The target was an HTH arsR-type domain-containing protein from Paracoccaceae.

Target sequence: MKPSKTQERNAAFFNALSHRRRQMLCEILLKQGSNGLPYGALLYKSGLKTATLAHHLRFMDQGGILKRKQKGRETWISVDIAHLRNASIEFTQSVATV

Starting antibody Fv, with the heavy and light chains each numbered sequentially: VH: EVQLVESGGGLVKPGGSLKLSCTASGFTISKYNMSWVRQTPEKRLEWVAFIEKDGDRTYYPDTVKGRFTISRDNAENTLYLQMSSLKSEDTAIYYCARNFFYIARYWGLGTTLTVSS VL: DIQMTQSPSSLSASLGGRVTITCKASQDVEIVLAWYQHKPGKGPRLLIHYGTLLGPGIPSRFSGSGSGRDYSFSISNLEPEDVATYYCLQWLPLPSFGAGTKLELK

Backbone model:
Amino acid sequence: MKPSKTQERNAAFFNALSHRRRQMLCEILLKQGSNGLPYGALLYKSGLKTATLAHHLRFMDQGGILKRKQKGRETWISVDIAHLRNASIEFTQSVATV
Amino acid sequence: EVQLVESGGGLVKPGGSLKLSCTASGFTISKYNMSWVRQTPEKRLEWVAFIEKDGDRTYYPDTVKGRFTISRDNAENTLYLQMSSLKSEDTAIYYCARNFFYIARYWGLGTTLTVSS
Amino acid sequence: DIQMTQSPSSLSASLGGRVTITCKASQDVEIVLAWYQHKPGKGPRLLIHYGTLLGPGIPSRFSGSGSGRDYSFSISNLEPEDVATYYCLQWLPLPSFGAGTKLELK
């Protein structure tokens, strides 16, 4: 039996938040609200090396919790708050039926 | 330690050409975006050239576009600014800088260009 | 191009005091803004970038604030070493500097 597409999306969502550095990045970005931060500002605030930040952002992208927007030469990173809320509620509702 | 040493400045007549050099030590220039910024006699700062670490894309303000060329020699750890069709308003102290992404973070001491008849 | 209007052009203040310098951009620069200190015979020194973030090794008596088009830079507890010219810089599309503010001590 193969996992459903929903199970695959849920696994990617939780994987996006399953590392302490991705929790830290999520918190930094949530404090910025809907605009997020320029990539360079996020890198500086995180204290991570460039490759390490890029690695963690890929996992967060795969979990669907980030938005990216180009403004000038900078890429702005923000949290997709709606998706974060919806995925969290869906899992909590499945637990509540027990 | 990060060091940037500019050289090649001097006196040039209008319409002339000059090539500035910036020798870097304490880091490898191919790993960083680099820029040239100048200070005019009026003490204004003006960005004049930028080169990306990846792919060596270059950018210029309209005031120097077509006349200035930024380049680098990674083997010599040296950044260049080739200037042509020089005008009196190009008279300035020229600084080499290592960027953090798109802004200059570490600067040299500068080299002076004077464009005068 | 984005024009930066920096005020004042010069100011004089007492040791231990506080000064504030402002920059107004001709368009929204969305915190893509830095502050530099420049002393004669030296290269500029990055103090603050992205509006509020202190550069490496920069003391916390330097601060930045603002959003949109309106940005402020402050120095508290002024020291003799703070005698310099200060510049704002935006780089939202392409870099442009303010005209500078010359700070002197009384």
């Amino acid at each position: 039996m193969k996992p459903s597409k929903t199970q695959e999306r849920n696994a990617a969502f939780f994987n996006a938040l399953s590392h302490r550095r991705r929790q830290m990045l999520c918190e930094i970005l949530l404090k910025q609200g809907s605009n997020g931060l320029p990539y360079g500002a996020l890198l500086y605030k995180s204290g991570l090396k460039t490759a390490t930040l890029a690695h963690h952002l890929r996992f967060m992208d795969q979990g669907g919790i980030l938005k990216r927007k180009q403004k000038g030469r900078e890429t702005w990173i923000s949290v997709d708050i709606a998706h974060l809320r919806n995925a969290s509620i869906e899992f909590t509702q499945s637990v509540a039926t027990v | 330690e990060v060091q940037l040493v500019e050289s090649g400045g001097g006196l040039v007549k209008p319409g002339g050409s000059l090539k500035l050099s910036c020798t870097a030590s304490g880091f490898t220039i191919s790993k960083y975006n680099m820029s040239w910024v100048r200070q005019t006699p009026e003490k204004r700062l003006e960005w004049v050239a930028f080169i990306e670490k990846d792919g060596d894309r270059t950018y210029y303000p309209d005031t120097v576009k077509g006349r200035f060329t930024i380049s680098r020699d990674n083997a010599e750890n040296t950044l260049y600014l080739q200037m042509s069709s020089l005008k009196s308003e190009d008279t300035a102290i020229y600084y080499c800088a290592r960027n953090f992404f798109y802004i200059a973070r570490y600067w040299g001491l500068g080299t002076t260009l004077t464009v005068s008849s | 191009d984005i024009q930066m209007t920096q005020s004042p052009s010069s100011l004089s203040a007492s040791l231990g005091g506080r000064v504030t310098i402002t920059c107004k951009a001709s368009q929204d620069v969305e915190i893509v803004l830095a502050w530099y200190q420049h002393k004669p015979g030296k290269g500029p020194r990055l103090l603050i970038h992205y509006g509020t973030l202190l550069g490496p090794g920069i003391p916390s008596r330097f601060s930045g604030s603002g959003s949109g088009r309106d940005y402020s830079f402050s120095i508290s507890n002024l020291e003799p070493e703070d005698v310099a010219t200060y510049y704002c810089l935006q780089w939202l599309p392409l870099p442009s500097f303010g005209a500078g503010t010359k700070l002197e001590l009384k």

Binding was never measured, and every structure and outcome described here is a computed prediction.

The first design introduced light Val32→Asn/Trp91→Tyr. Once these changes were made, the binder was predicted to grip the target far more loosely than the starting sequence did. Val32 in CDR-L1 had grazed target Trp76, while Trp91 in CDR-L3 had hydrogen-bonded to target Glu74. The variant could not be placed reliably, and neither change could be blamed alone. The starting Fv remained the parent sequence.

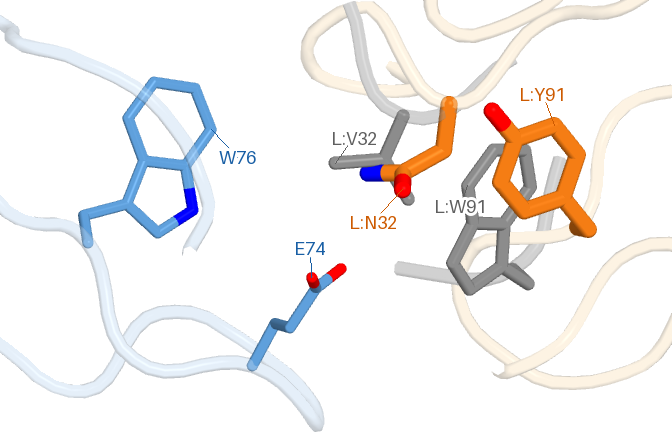
Light Val32→Asn/Trp91→Tyr near target Glu74 and Trp76, with old side chains in gray, new ones in orange and target residues in blue. Here and below, any dashes link polar atoms that lie close in one sampled model; the text counts only contacts that most of the models share.

For the light Pro93→Ser variant, binding was expected to be on par with the parent sequence's. This CDR-L3 proline had only brushed target Arg73, and serine made no lasting contact, so little seemed to be at stake. The change was not kept.

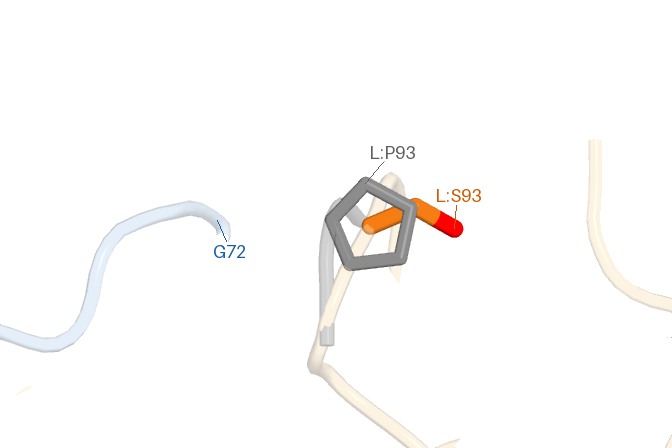
Light Pro93→Ser near target Gly72.

After light Tyr50→Ser, modelled binding moved sharply downward. Tyr50 in CDR-L2 had rested against target Pro38, Gly40, Ala41 and Glu74 and hydrogen-bonded to that glutamate. Serine also has a hydroxyl, but was probably too short to cover this surface or reach the carboxylate. No dependable binding arrangement emerged, and tyrosine stayed.

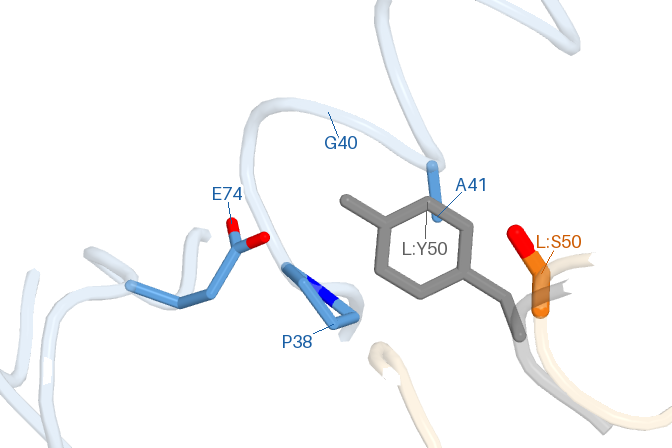
Light Tyr50→Ser, overlaid on the parent's pose, with target Pro38, Gly40, Ala41 and Glu74.

For heavy Phe100→Ile/light Leu53→Val, the computed verdict was strongly unfavorable. Phe100 in CDR-H3 had contacted target Gly40, Leu43 and Tyr44, and Leu53 in CDR-L2 had met Ala41 and Tyr44 on the same target helix. Smaller, β-branched side chains may have fitted this helix poorly, but the complex was too uncertain to interpret and the two effects were not separated. Both changes were dropped.

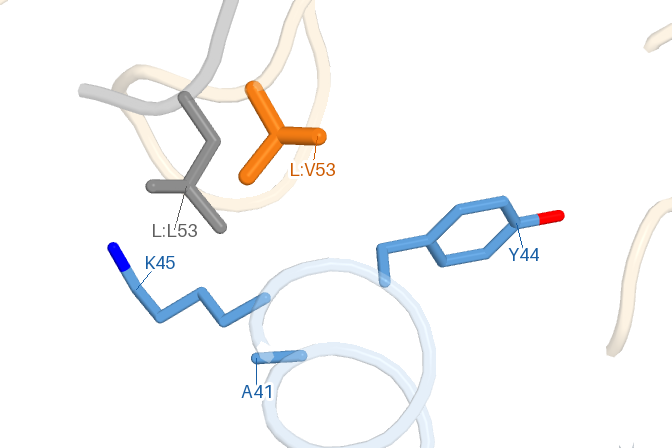
Light Leu53→Val beside target Ala41, Tyr44 and Lys45.

Carrying heavy Tyr59→Phe, the binder was predicted to bind like the parent sequence. Either ring at this CDR-H2 position lay against target Arg73, suggesting that the tyrosine hydroxyl contributed little. Tyrosine was retained.

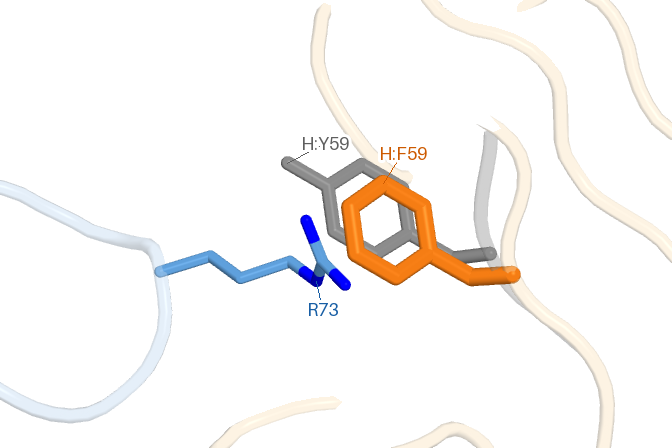
Heavy Tyr59→Phe beside target Arg73.

In the presence of heavy Phe101→His, modelled binding appeared enhanced. Phe101 in CDR-H3 had contacted target Tyr39, Gly40 and Leu43, and histidine kept the first two. Elsewhere, light Ile31 gained contact with target Pro38, while heavy Tyr102 lost its hydrogen bond to the backbone of target Arg73. A smaller, polar ring may have suited a site near target Glu74, although the contacts gave no clear explanation. This design became the parent sequence.

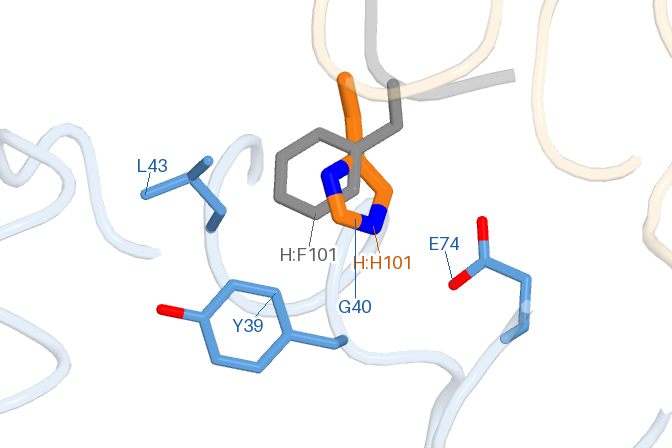
Heavy Phe101→His among target Tyr39, Gly40, Leu43 and Glu74.

Once light Tyr50→Leu was made, the predicted grip was much looser than that of the new parent sequence. Leucine offered hydrophobic bulk, but neither a flat ring for target Pro38, Gly40 and Ala41 nor a hydroxyl for target Glu74. Either loss could have mattered, and the binder found no reliable placement. The change was discarded.

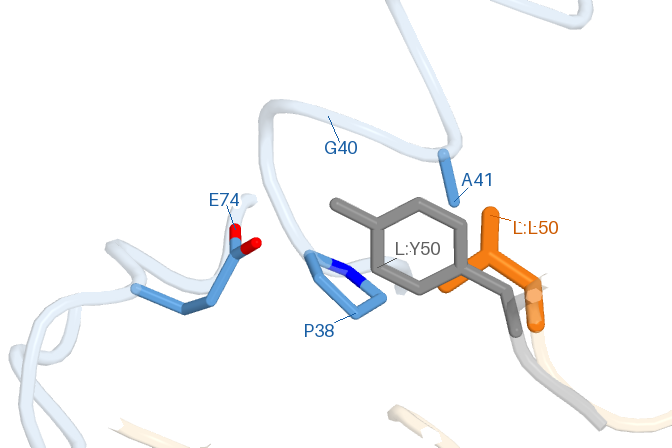
Light Tyr50→Leu, overlaid on the parent's pose, with target Pro38, Gly40, Ala41 and Glu74.

For the heavy Phe50→Tyr/light Pro93→Trp variant, binding was expected to be far weaker than the parent sequence's. Phe50 in CDR-H2 had lightly touched target Arg73, and Pro93 had skimmed target Gly72 and Arg73. Added bulk might have crowded this target loop or the neighboring antibody loops, but no trustworthy complex was available to show it. Neither change was isolated, and neither was kept.

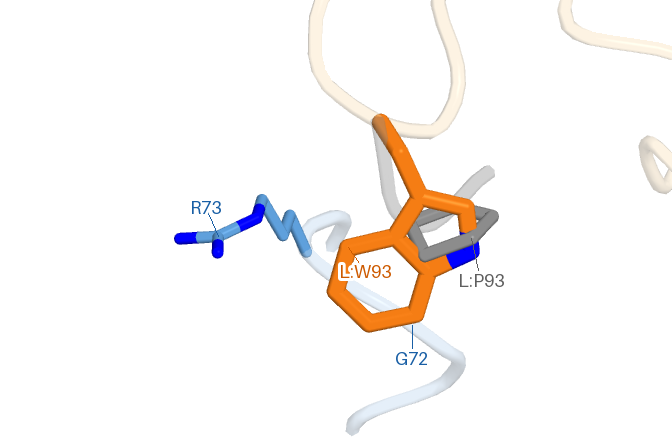
Light Pro93→Trp near target Gly72 and Arg73.

According to the model, binding after heavy Phe100→Tyr moved downward. In the parent sequence, phenylalanine lay against target Leu43 and Tyr44. Tyrosine kept the Tyr44 contact and added a hydrogen bond to that residue's backbone, but lost Leu43. The new bond apparently did not repay the lost hydrophobic packing or the cost of stripping water from a hydroxyl. Phenylalanine stayed.

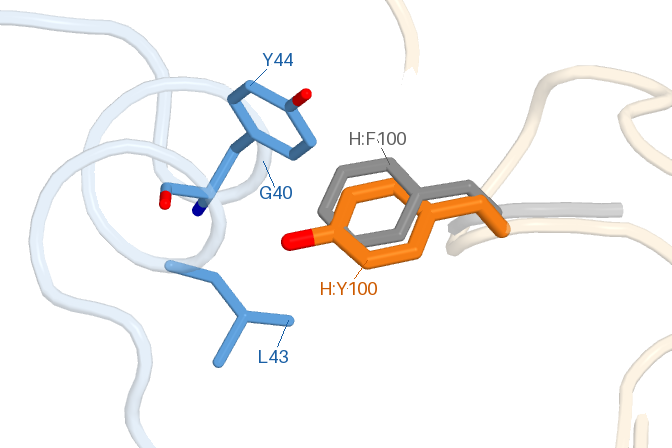
Heavy Phe100→Tyr beside target Gly40, Leu43 and Tyr44.

On heavy Arg105→Met/light Pro93→Ser, the predicted verdict was favorable. Arg105 in CDR-H3 had made no stable target contact, whereas methionine just reached target Tyr44. Ser93 kept proline's faint contact with target Arg73 but not with Gly72, against which light Leu92 now settled. The serine change had been neutral alone, which hinted at a role for methionine, but that test used an earlier parent sequence. Both changes were carried forward.

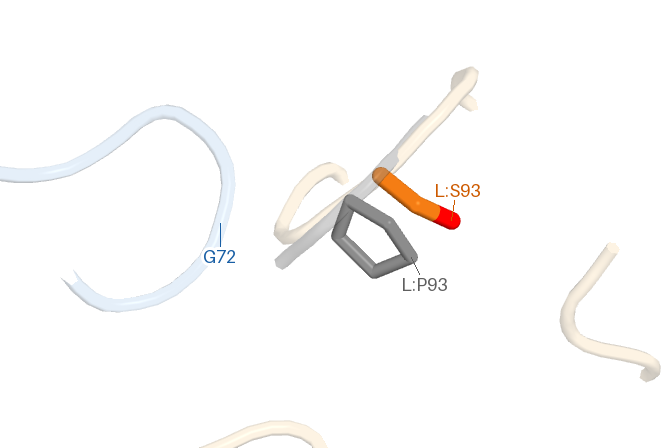
Light Pro93→Ser, one of the paired changes, near target Gly72.

Carrying light Leu53→Asp/Leu92→Val, the binder was computed to bind far worse than the parent sequence. Leu53 had packed against target Ala41, Tyr44 and Lys45, while aspartate made only a salt bridge to Lys45. In CDR-L3, Val92 preserved the backbone-to-backbone hydrogen bond with target Arg73 but lost leucine's contacts with target Lys71 and Gly72. An ion pair seemed a poor substitute for packing at two sites, though the share of each was unknown. Both leucines were retained.

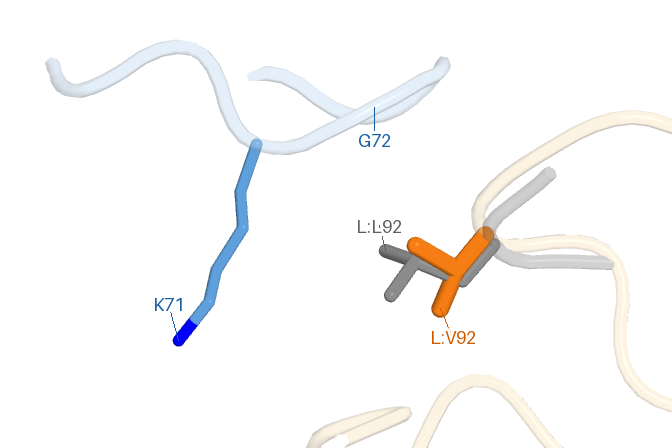
Light Leu92→Val beside target Lys71 and Gly72.

In the presence of light Leu92→Phe, predicted binding was enhanced. Like leucine, phenylalanine lay against target Lys71 and Gly72 and made the main-chain hydrogen bond to target Arg73. Elsewhere, heavy His101 gained a hydrogen bond to target Glu74, and heavy Tyr102 came to rest against that glutamate. The broad ring may have covered the lysine's aliphatic stem and the adjoining glycine more fully. This design became the parent sequence.

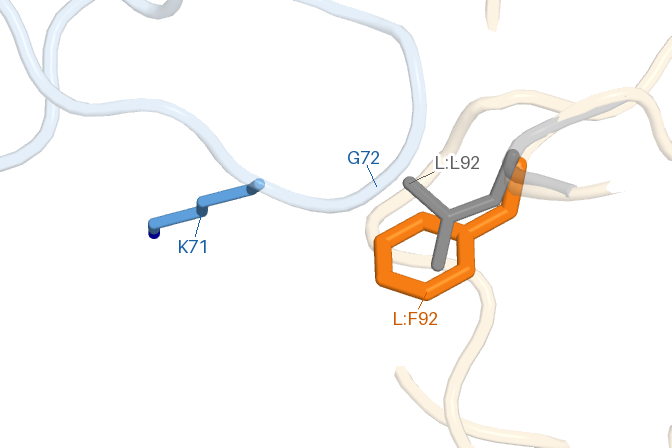
Light Leu92→Phe beside target Lys71 and Gly72.

Once light Leu54→Trp was made, the binder was expected to grip about as tightly as the parent sequence. This CDR-L2 position hydrogen-bonded to target Tyr44 through its own backbone in both cases, which probably explained the tolerance. Contacts of heavy Tyr102 with target Glu74 and of light Leu53 with target Tyr44 disappeared without evident cost. The change was not adopted.

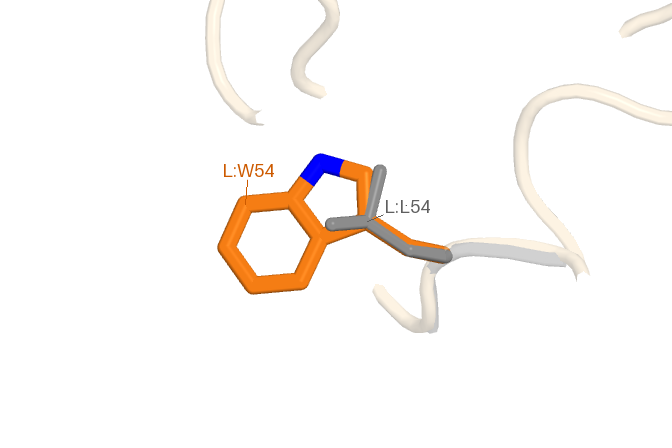
Light Leu54→Trp, with no target residue near enough to be drawn.

For the light Tyr50→Trp variant, expected binding was far weaker than the parent sequence's. Tryptophan still covered target Pro38, Gly40, Ala41 and Glu74, but made no hydrogen bond to the glutamate. Light Val32 also lost contact with target Glu74, as did light Leu53 with target Ala41 and Tyr44. Together with the serine and leucine results, this suggested that the site needed both tyrosine's ring size and its precisely placed hydroxyl. Tyrosine again stayed.

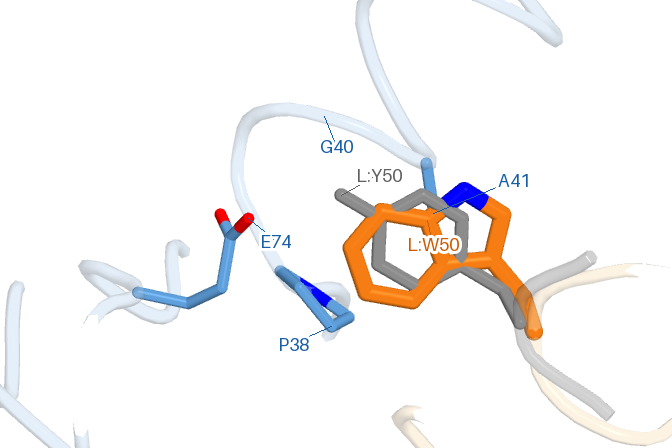
Light Tyr50→Trp among target Pro38, Gly40, Ala41 and Glu74.

After light Ser93→Thr, modelled binding moved neither up nor down to any clear degree. Both small polar residues only grazed target Arg73, so the extra methyl group seemed to add little. Heavy Tyr102 again lost its contact with target Glu74. Serine was kept.

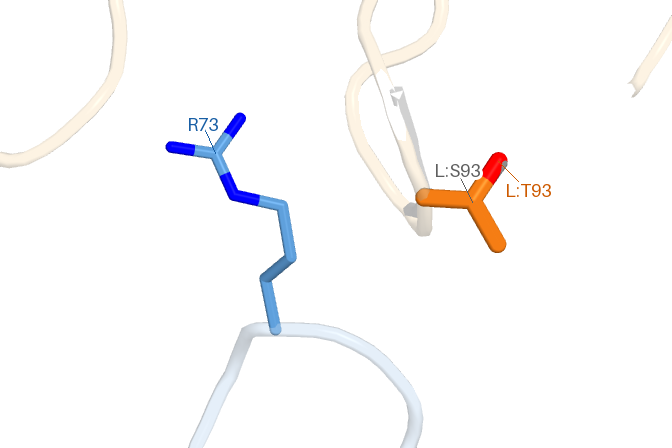
Light Ser93→Thr near target Arg73.

For light Leu53→Ser, the computed verdict was strongly unfavorable. Leucine had spanned target Ala41, Tyr44 and Lys45, whereas serine held no persistent contact. Heavy Tyr102 also left target Glu74, but that loss had been tolerated before. The likely cause was the removal of hydrophobic cover from the helix, consistent with the paired designs that had placed valine or aspartate here. Leucine remained.

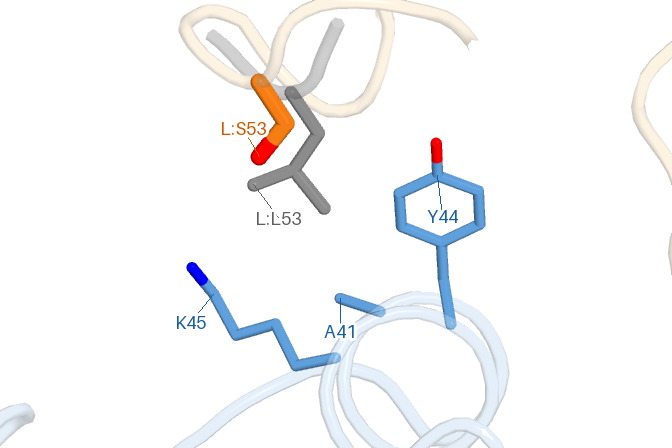
Light Leu53→Ser beside target Ala41, Tyr44 and Lys45.

Carrying heavy Tyr102→Asn, the binder was predicted to bind much like the parent sequence. The CDR-H3 tyrosine had leaned on target Arg73 and Glu74, which asparagine scarcely reached, and the hydrogen bond from heavy His101 to target Glu74 was lost. Neither that bond nor the tyrosine ring therefore appeared essential. The change was not kept.

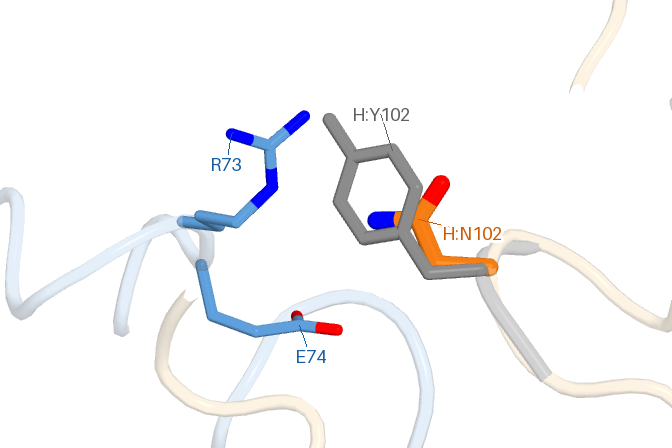
Heavy Tyr102→Asn beside target Arg73 and Glu74.

The best design overall combined heavy Phe101→His/Arg105→Met with light Leu92→Phe/Pro93→Ser. It was predicted to bind far better than the starting Fv, and its interface was modelled with confidence.

Final sequence: VH: EVQLVESGGGLVKPGGSLKLSCTASGFTISKYNMSWVRQTPEKRLEWVAFIEKDGDRTYYPDTVKGRFTISRDNAENTLYLQMSSLKSEDTAIYYCARNFHYIAMYWGLGTTLTVSS VL: DIQMTQSPSSLSASLGGRVTITCKASQDVEIVLAWYQHKPGKGPRLLIHYGTLLGPGIPSRFSGSGSGRDYSFSISNLEPEDVATYYCLQWFSLPSFGAGTKLELK

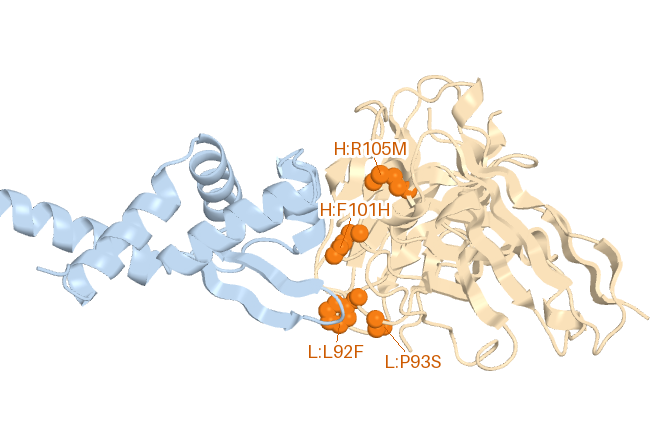
The final complex, with the target in pale blue, the binder in pale orange and side chains that differ from the start as orange spheres.

The predictions favored a binder that covered two parts of the target, the mostly helical stretch from Pro38 to Lys45 and the strands and loop from Lys71 to Trp76. Light Tyr50 bridged them, with its ring on the helix and a hydrogen bond to target Glu74, and none of its tested replacements was tolerated. Along the helix, the preferred side chains were hydrophobic at light Leu53 and heavy Phe100, with a smaller, polar ring at heavy His101. Heavy Met105, beside target Tyr44, was favored in combination with light Ser93.

On the other side, the predictions favored phenylalanine at light position 92, against target Lys71 and Gly72, and accepted small residues at light position 93. Light Trp91 hydrogen-bonded to target Glu74 and light Glu30 formed a salt bridge with target Lys71, although neither was tested alone. Heavy positions 59 and 102 and light position 54 tolerated the changes tried. The predictions argued against replacing light Tyr50, shortening light Leu53 or making it polar, and trading hydrophobic packing on the helix for a new hydrogen bond or salt bridge.